Q: An arginine sits in a loop of the target, followed directly by a lysine and another arginine. The protein is an ASCH domain-containing protein from an unclassified Phenylobacterium, possibly just one domain of it: MVAYAFEKRHHDAILRGDKPFTLRIAGRKRHARIGEEVQMLEGRAKPKFAIGECVFRARVLFAERGVVRVLNPSFTPLGDRLWRLFNAAEQGAPQAAEHQAKLARLDGFTTWADLVRWHAEQAPPDENGLIDREAIGWAHATAVAIRRAA

The starting minibinder has 93 residues: SLAKLQEDYRLKLMLFRKFLPRRARRRARRAAGGGPPPEDAAADDADDAADDDDNVTEEDDQEELEEMYQNFDRMEAEMARLRASGRSSSSAQ

Predicted structure:
Amino acid sequence: MVAYAFEKRHHDAILRGDKPFTLRIAGRKRHARIGEEVQMLEGRAKPKFAIGECVFRARVLFAERGVVRVLNPSFTPLGDRLWRLFNAAEQGAPQAAEHQAKLARLDGFTTWADLVRWHAEQAPPDENGLIDREAIGWAHATAVAIRRAA
Amino acid sequence: SLAKLQEDYRLKLMLFRKFLPRRARRRARRAAGGGPPPEDAAADDADDAADDDDNVTEEDDQEELEEMYQNFDRMEAEMARLRASGRSSSSAQ
Repeated sequence: MVAYAFEKRHHDAILRGDKPFTLRIAGRKRHARIGEEVQMLEGRAKPKFAIGECVFRARVLFAERGVVRVLNPSFTPLGDRLWRLFNAAEQGAPQAAEHQAKLARLDGFTTWADLVRWHAEQAPPDENGLIDREAIGWAHATAVAIRRAA
Repeated sequence: SLAKLQEDYRLKLMLFRKFLPRRARRRARRAAGGGPPPEDAAADDADDAADDDDNVTEEDDQEELEEMYQNFDRMEAEMARLRASGRSSSSAQ
């Protein structure tokens, strides 16, 4: 299993199943593999929540103009919806801007520009304005509090 | 298409070039006796603040590296196949 910290503003959406994925800096930790339990850290000295099983992985390169590329996608049948949304948001796809807006909303941002700005502040884009992140998507399960070992 | 595959290859080369120095930094840190940070550090509330290079093991890096090489080999073979196919098609009368 792999646990991720989320900003408090995302906690309710994650527990409801409205935010089914996260974009994380590549190589900063071992990210969840397909089939692994994904957990949410609510804070220090607080319980973890099992929030779902990892069903989608990809490396995503993106910028203000939209998702540029989705590389190395891996998914189960339960991750197919996420795969299709990321693929439909790829630069050059029909109605890519609409799908980018959907991705941003599912990730807990008001607009695509807000999502991009937030990620650029966490780690600067490259010389071409590209941001690269690992996408980890899960099939939501009813959240179960997990006590930390005493 | 060949053009899309070539661009994807270029992007993966860029990611590979980012990966190598990060792995080298982790190996140097481990050689100097650095330990993994506590799991429930005070910065757990932020999406990025919980991620840490120290939690990536040598096994994790080796798996990533092997996957990258396999992907490069697969893409190189497919590009060669598409180039050969294009030459055959263009020579037909």

What kind of evidence do we have?

A: Every structure and binding outcome here is computed, and nothing is measured. The starting design has no reliable predicted placement on the target.

Q: Is K4R with D45G an upgrade over the start?

A: Yes, a predicted upgrade, and it becomes the working design. Binder Arg4, in helix 1, lies against target Arg69 despite their like charges and forms a salt bridge with target Glu90. Gly45, in a binder loop, only grazes the target. Either swap could be responsible.

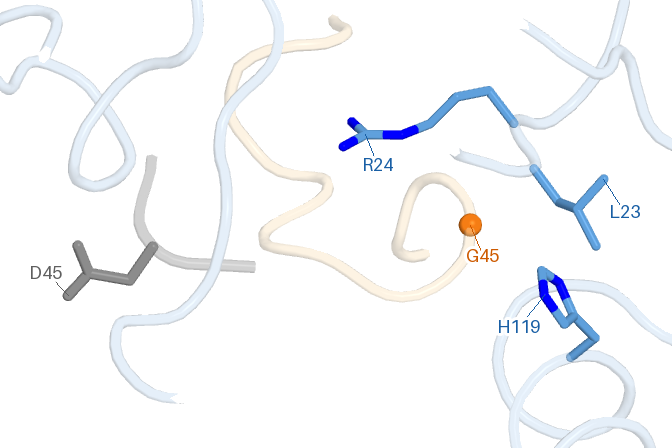
D45G overlaid near target Leu23, Arg24 and His119, with the old side chain gray, the new orange and the target blue. Each close-up shows one of several predicted models, with close polar atoms joined by dashes; the text counts only contacts that most of the models share.

Q: Is binding preserved, improved or reduced by R22V, D48N and A50S?

A: Greatly reduced, in the prediction. No dependable pose remains. In helix 1, valine cannot supply Arg22's side-chain hydrogen bond to the target's Ala26 backbone. The two helix 2 positions make only faint contact beforehand.

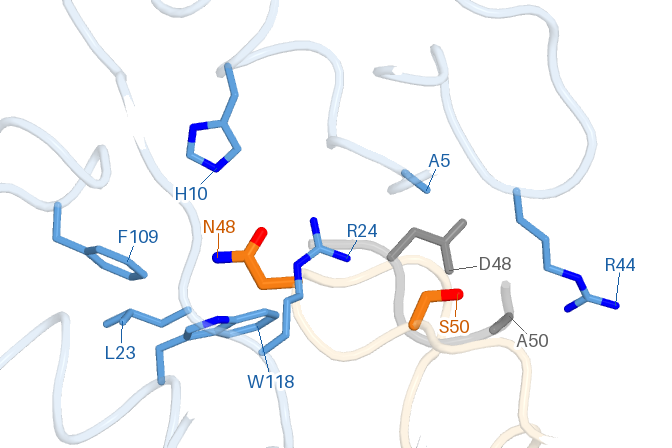
D48N and A50S overlaid near target Arg24, Arg44 and Trp118.

Q: Say we introduce M14E, A46E and D53N. Gain, loss or no real change?

A: A large predicted loss, with no settled placement. Binder Met14, in helix 1, brushes target Leu61 and Asp126, and loop residue Ala46 rests on target Trp118. Glutamates may suit those surroundings poorly, though the swaps are not separated.

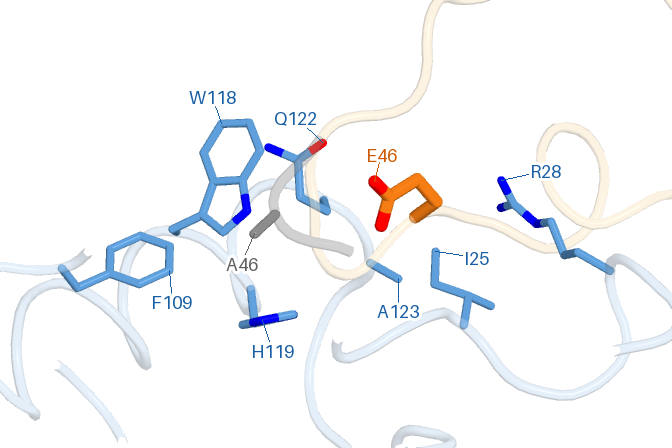
A46E overlaid near target Arg28, Trp118 and Gln122.

Q: Does the variant with E7Q, D54K and E63A hold on as well?

A: No, it is predicted to hold less well, and its pose is uncertain. Alanine removes the salt bridge from Glu63, in helix 3, to target Arg33. The other swaps remove acids near target Arg69 and Arg28, so weaker charge attraction is plausible.

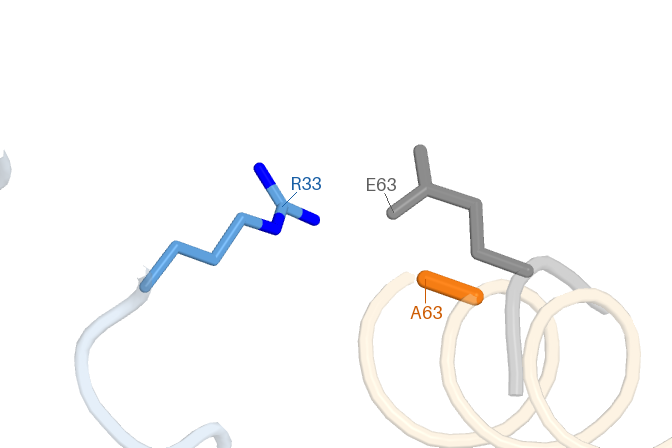
E63A beside target Arg33.

Q: Do L11K, R22G and A46V leave the target bound more firmly?

A: No, far less firmly by prediction, with no reliable pose. Binder Leu11, in helix 1, nestles against target Leu61 and Arg69, where lysine would bring charge to a greasy contact. Arg22's hydrogen bonding group also goes, and the residue on target Trp118 grows bulkier.

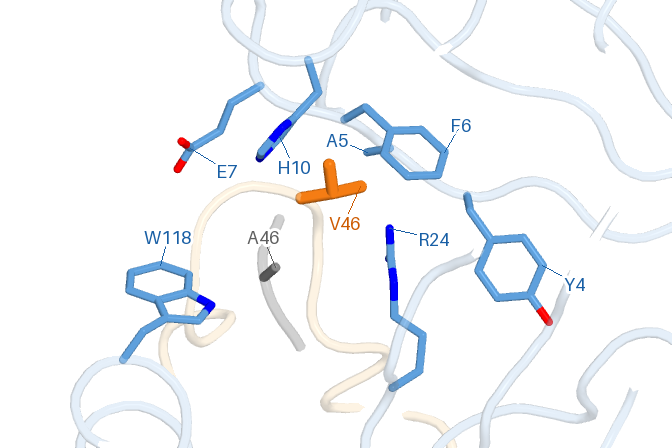
A46V overlaid near target Phe6, Arg24 and Trp118.

Q: If the working design acquires R22L, D47L and D48T, which way does binding move?

A: Sharply downward, the prediction says, and the placement becomes uncertain. Leucines cannot replace the hydrogen bonds from binder Arg22 to the target's Ala26 backbone or from loop residue Asp47 to target His10. Every Arg22 replacement so far fares badly, but always alongside other swaps.

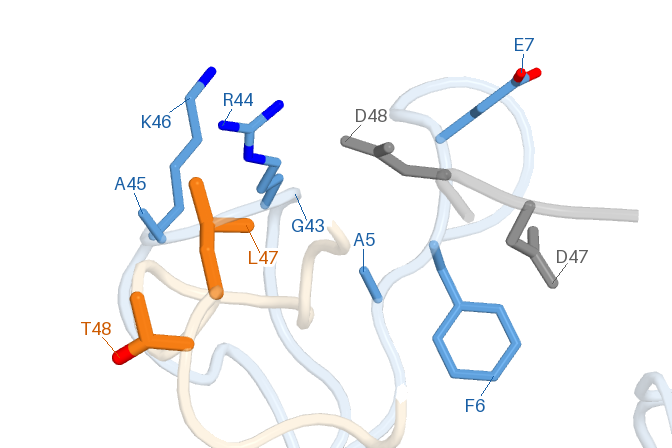
D47L and D48T overlaid near target Phe6, Glu7 and Arg44.

Q: Is D54E with M75L an upgrade?

A: No, a predicted sideways move, so the working design stays. The pose shifts and loop position 54 loses its faint touch on target Arg28. Position 75, in helix 3, has no lasting contact either way.

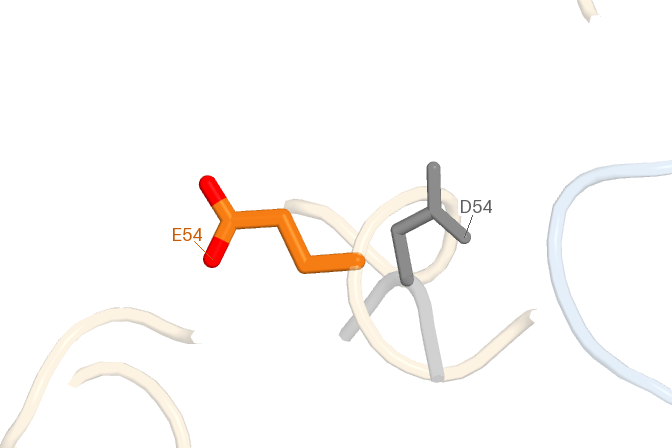
D54E overlaid, with no target residue close enough to draw.

Q: What happens to binding after K12Q and D73A?

A: It improves in the prediction, and both swaps carry forward. In helix 1, Gln12 keeps the lysine's hydrogen bond to target Asn72 but gives up its packing on target Leu71. Ala73, in helix 3, stays off the target. The pose shifts, bringing binder Asn71 and Arg74 onto Asn72 too, which may explain the gain.

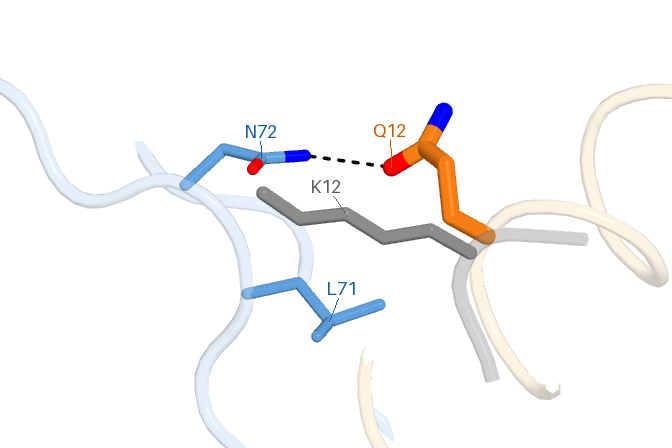
K12Q beside target Leu71 and Asn72.

Q: Gain or loss from D47E and D53V?

A: No real predicted change, and neither is kept. In the binder loop, Glu47 adds target Ala5 to the existing Phe6 contact, while Val53 merely skims target Arg28. Binder Asp51 and Asp52 gain salt bridges to target Arg24 and Arg28, without evident benefit.

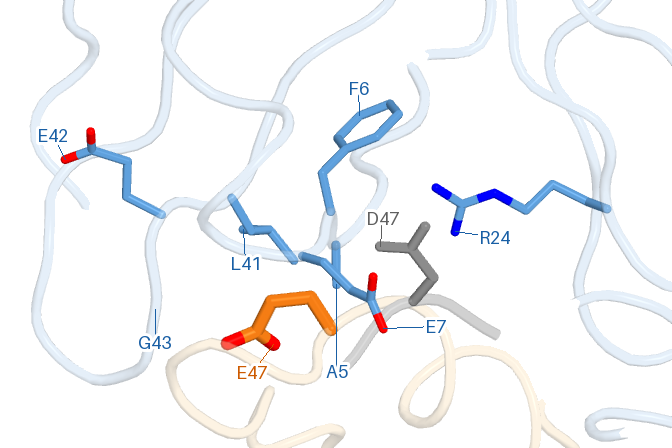
D47E beside target Ala5, Phe6 and Glu7.

Q: Does a variant with P21K, A46D and D52A hold on as well?

A: Yes, and is predicted to hold better, making it the working design. In a shifted pose, loop position 46 trades a faint touch on target Ala5 for a salt bridge with target Arg28, and binder Asp51 pairs with target Arg24. Ala52 makes only light contact. Lys21 makes none, but removing proline may steady helix 1.

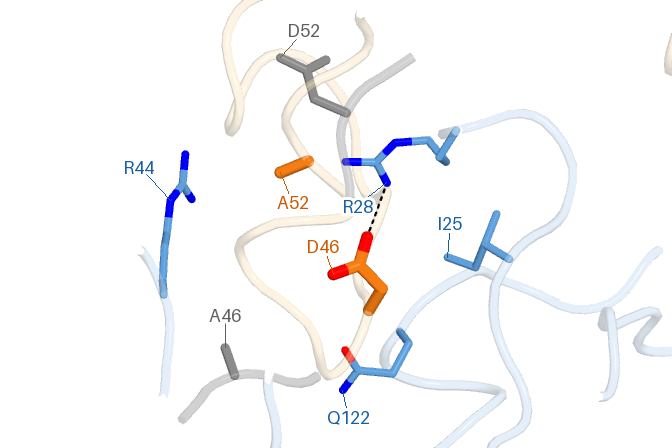
A46D and D52A overlaid near target Arg28, Arg44 and Gln122.

Q: Is the target held more firmly with D8H, R26Y and G45A?

A: No, much less firmly, as modelled. In helix 1, His8 keeps Asp8's packing on target Leu71 but loses its salt bridge to target Arg69. Tyr26 drops the arginine's hydrogen bond to the target's Gly27 backbone, and Ala45 only brushes the target. Binder Glu67's bridge to target Arg33 also goes, and the lost polar links probably outweigh new contacts elsewhere.

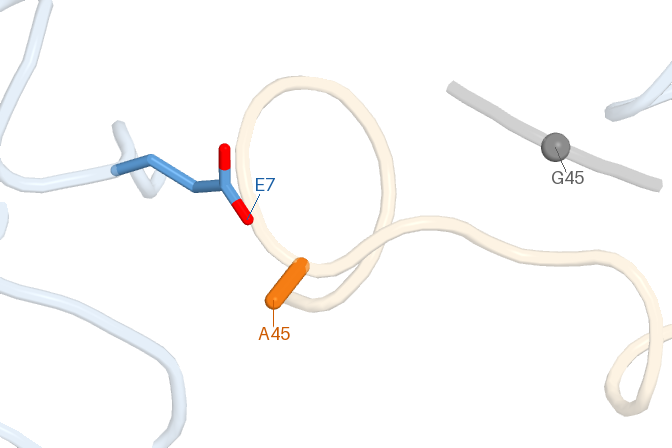
G45A overlaid near target Glu7.

Q: Which way would R4I and D44A move binding?

A: Downward, by prediction. Ile4 cannot pair with target Glu90 and scarcely reaches target Arg69, suggesting that this spot rewards length and positive charge. Loop position 44 also loses its packing and backbone hydrogen bond with target Arg28.

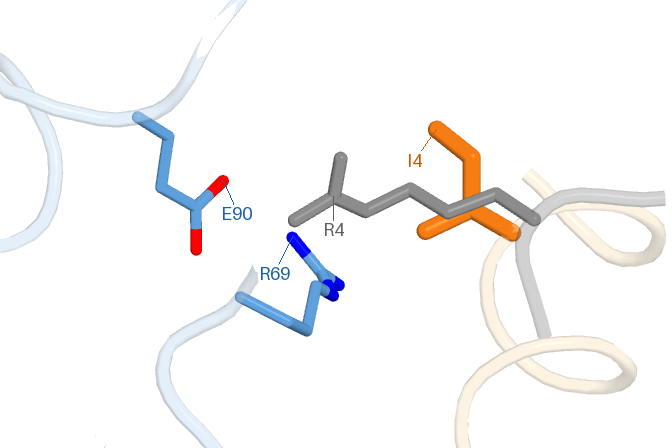
R4I beside target Arg69 and Glu90.

Q: Are D46R, A49R and V56I an upgrade?

A: No, the prediction is level, and they are not kept. Arg46 loses the salt bridge to target Arg28, and Arg49, in helix 2, hardly engages. Loop residue Ile56 extends valine's packing on target Lys29 to Gly27 and Arg28. Either these effects offset each other or the bridge matters little.

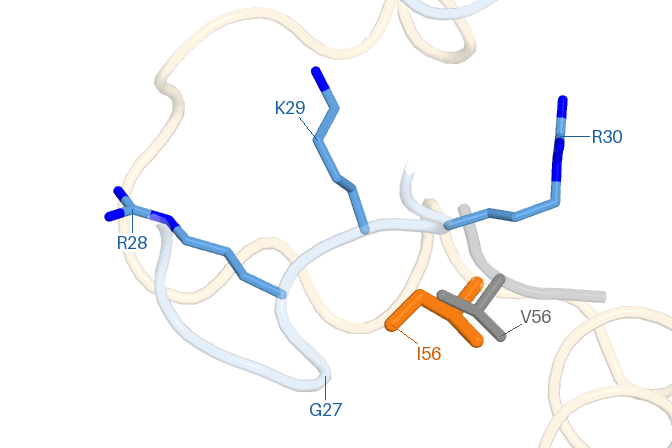
V56I beside target Gly27, Arg28 and Lys29.

Q: Is binding preserved, improved or reduced with D47P and D54E?

A: Preserved, as computed, and the working design stands. Pro47 rests on target Trp118 as the aspartate does, so that contact seems not to need charge. Glu54 gains a salt bridge to target Arg44, while binder Asp51 loses one to target Lys29.

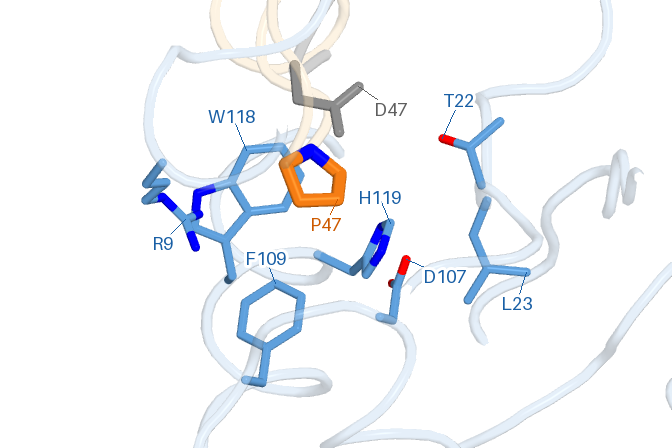
D47P near target Phe109, Trp118 and His119.

Q: Say we make D51E, D54N and E67Y. Gain or loss?

A: A predicted loss. In helix 2, Asp51 bridges target Arg24 and Lys29, whereas the longer glutamate keeps only Lys29. Tyr67, in helix 3, gives up the bridge to target Arg33, and Asn54 drifts off the target. Weaker pairing with target arginines is a likely cause.

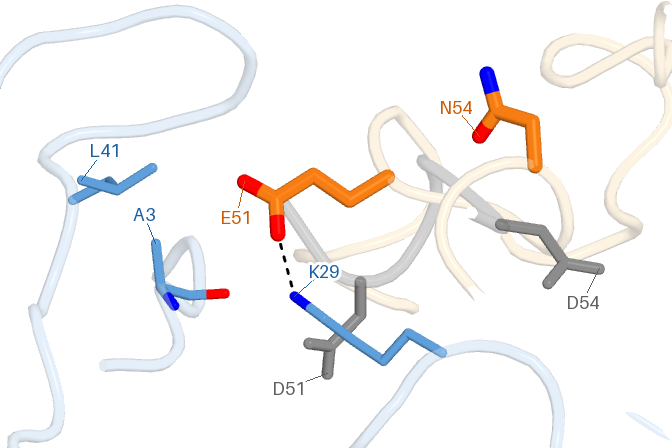
D51E and D54N overlaid near target Lys29 and Leu41.

Q: Does the variant with A43P, N55V and V56A hold on as well?

A: Yes, and better in the prediction, so it becomes the working design. Loop residues Val55 and Ala56 both form backbone-to-backbone hydrogen bonds with target Arg28, and Val55 takes over the packing on target Lys29. Pro43 makes no lasting contact. The backbone pairing may outweigh several lost contacts, including binder Arg22's bond to target Ala26.

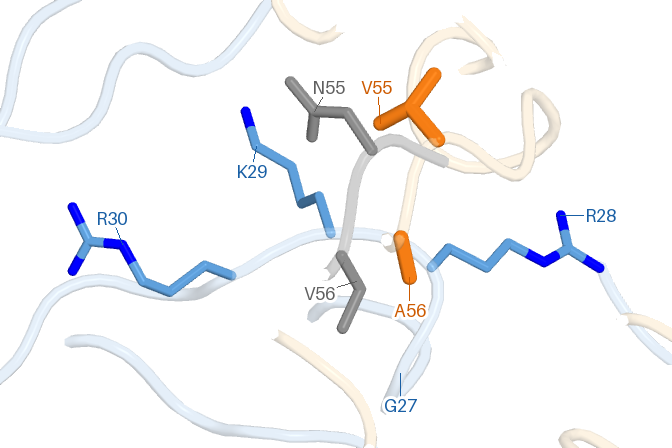
N55V and V56A beside target Gly27, Arg28 and Lys29.

Q: Do Q12M and G45I leave the target bound more firmly?

A: No, less firmly, as predicted. Met12 lies on target Leu71 but loses the hydrogen bond to target Asn72 that both lysine and glutamine make. Ile45 adds packing on target Glu7 and Gly43 as the pose shifts, though it may restrict a loop that glycine leaves flexible.

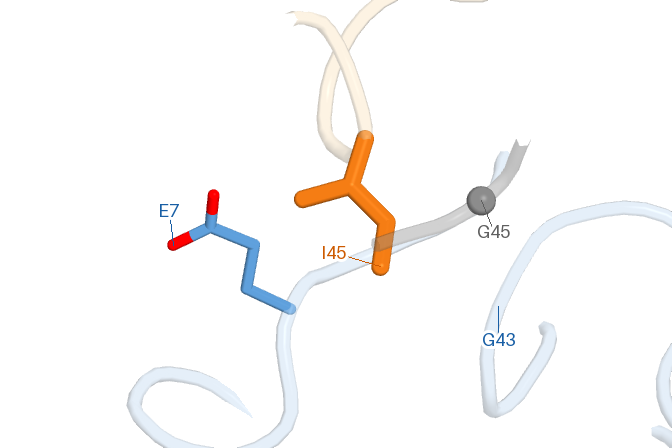
G45I overlaid near target Glu7 and Gly43.

Q: Where does binding go with K18M, D46N and E63Q?

A: Downward, in the prediction. Met18, in helix 1, loses the lysine's salt bridge to target Asp132, and Gln63 reduces the bridge with target Arg33 to a hydrogen bond. Position 46 makes only faint contact either way, so the lost charge pairs are the likelier cause.

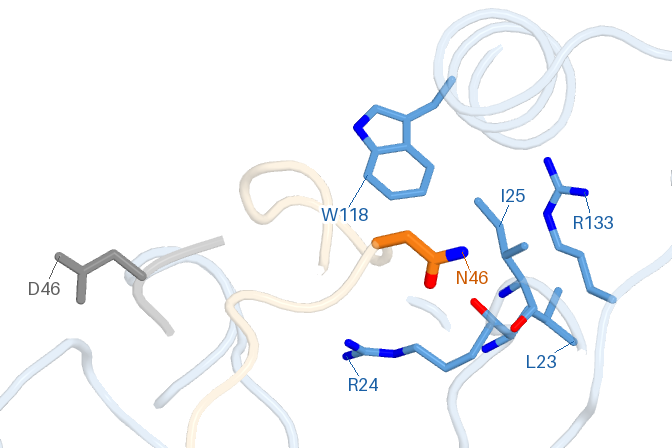
D46N overlaid near target Arg24, Ile25 and Trp118.

Q: Which design is best overall?

A: The one carrying K4R, D45G, K12Q, D73A, P21K, A46D, D52A, A43P, N55V and V56A. It is predicted to bind far better than the start, with a confidently modelled interface: SLARLQEDYRLQLMLFRKFLKRRARRRARRAAGGGPPPEDAAPDGDDDAADADDVATEEDDQEELEEMYQNFARMEAEMARLRASGRSSSSAQ

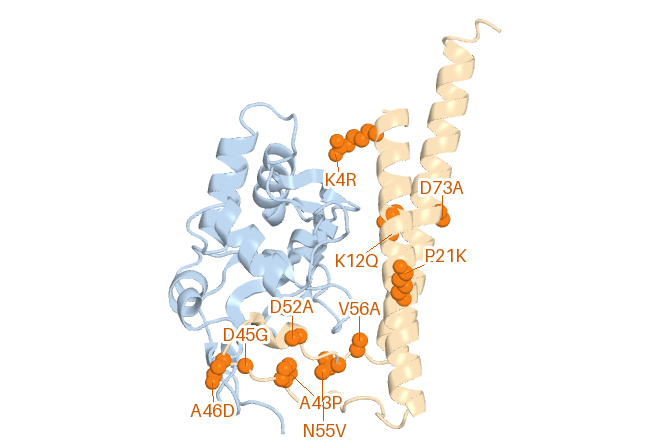
The final complex, with the target pale blue, the binder pale orange and side chains changed from the start as orange spheres.

Q: What does this target want from a binder?

A: The predictions favor charges matched to an arginine-rich surface. Binder Asp8, Asp44, Asp51 and Glu63 pair with target Arg69, Arg44, Arg24 and Arg33, respectively, while binder Arg4 and Lys18 meet target Glu90 and Asp132.

Along helix 1, they favor nonpolar Leu11, Met14 and Leu15 for packing, and Arg22 and Arg26 beside target Gly27. Target Asn72 suits polar partners, here Gln12, Asn71 and Arg74. Binder Asp48 rests on target Trp118, and compact residues at 52, 55 and 56 hydrogen-bond through their backbones to target Arg28.

The predictions discourage neutralizing the charges on helices 1 and 3, putting charge at 11 or 14, replacing Arg22 or enlarging Gly45. Because every variant combines swaps, each of these preferences remains an inference.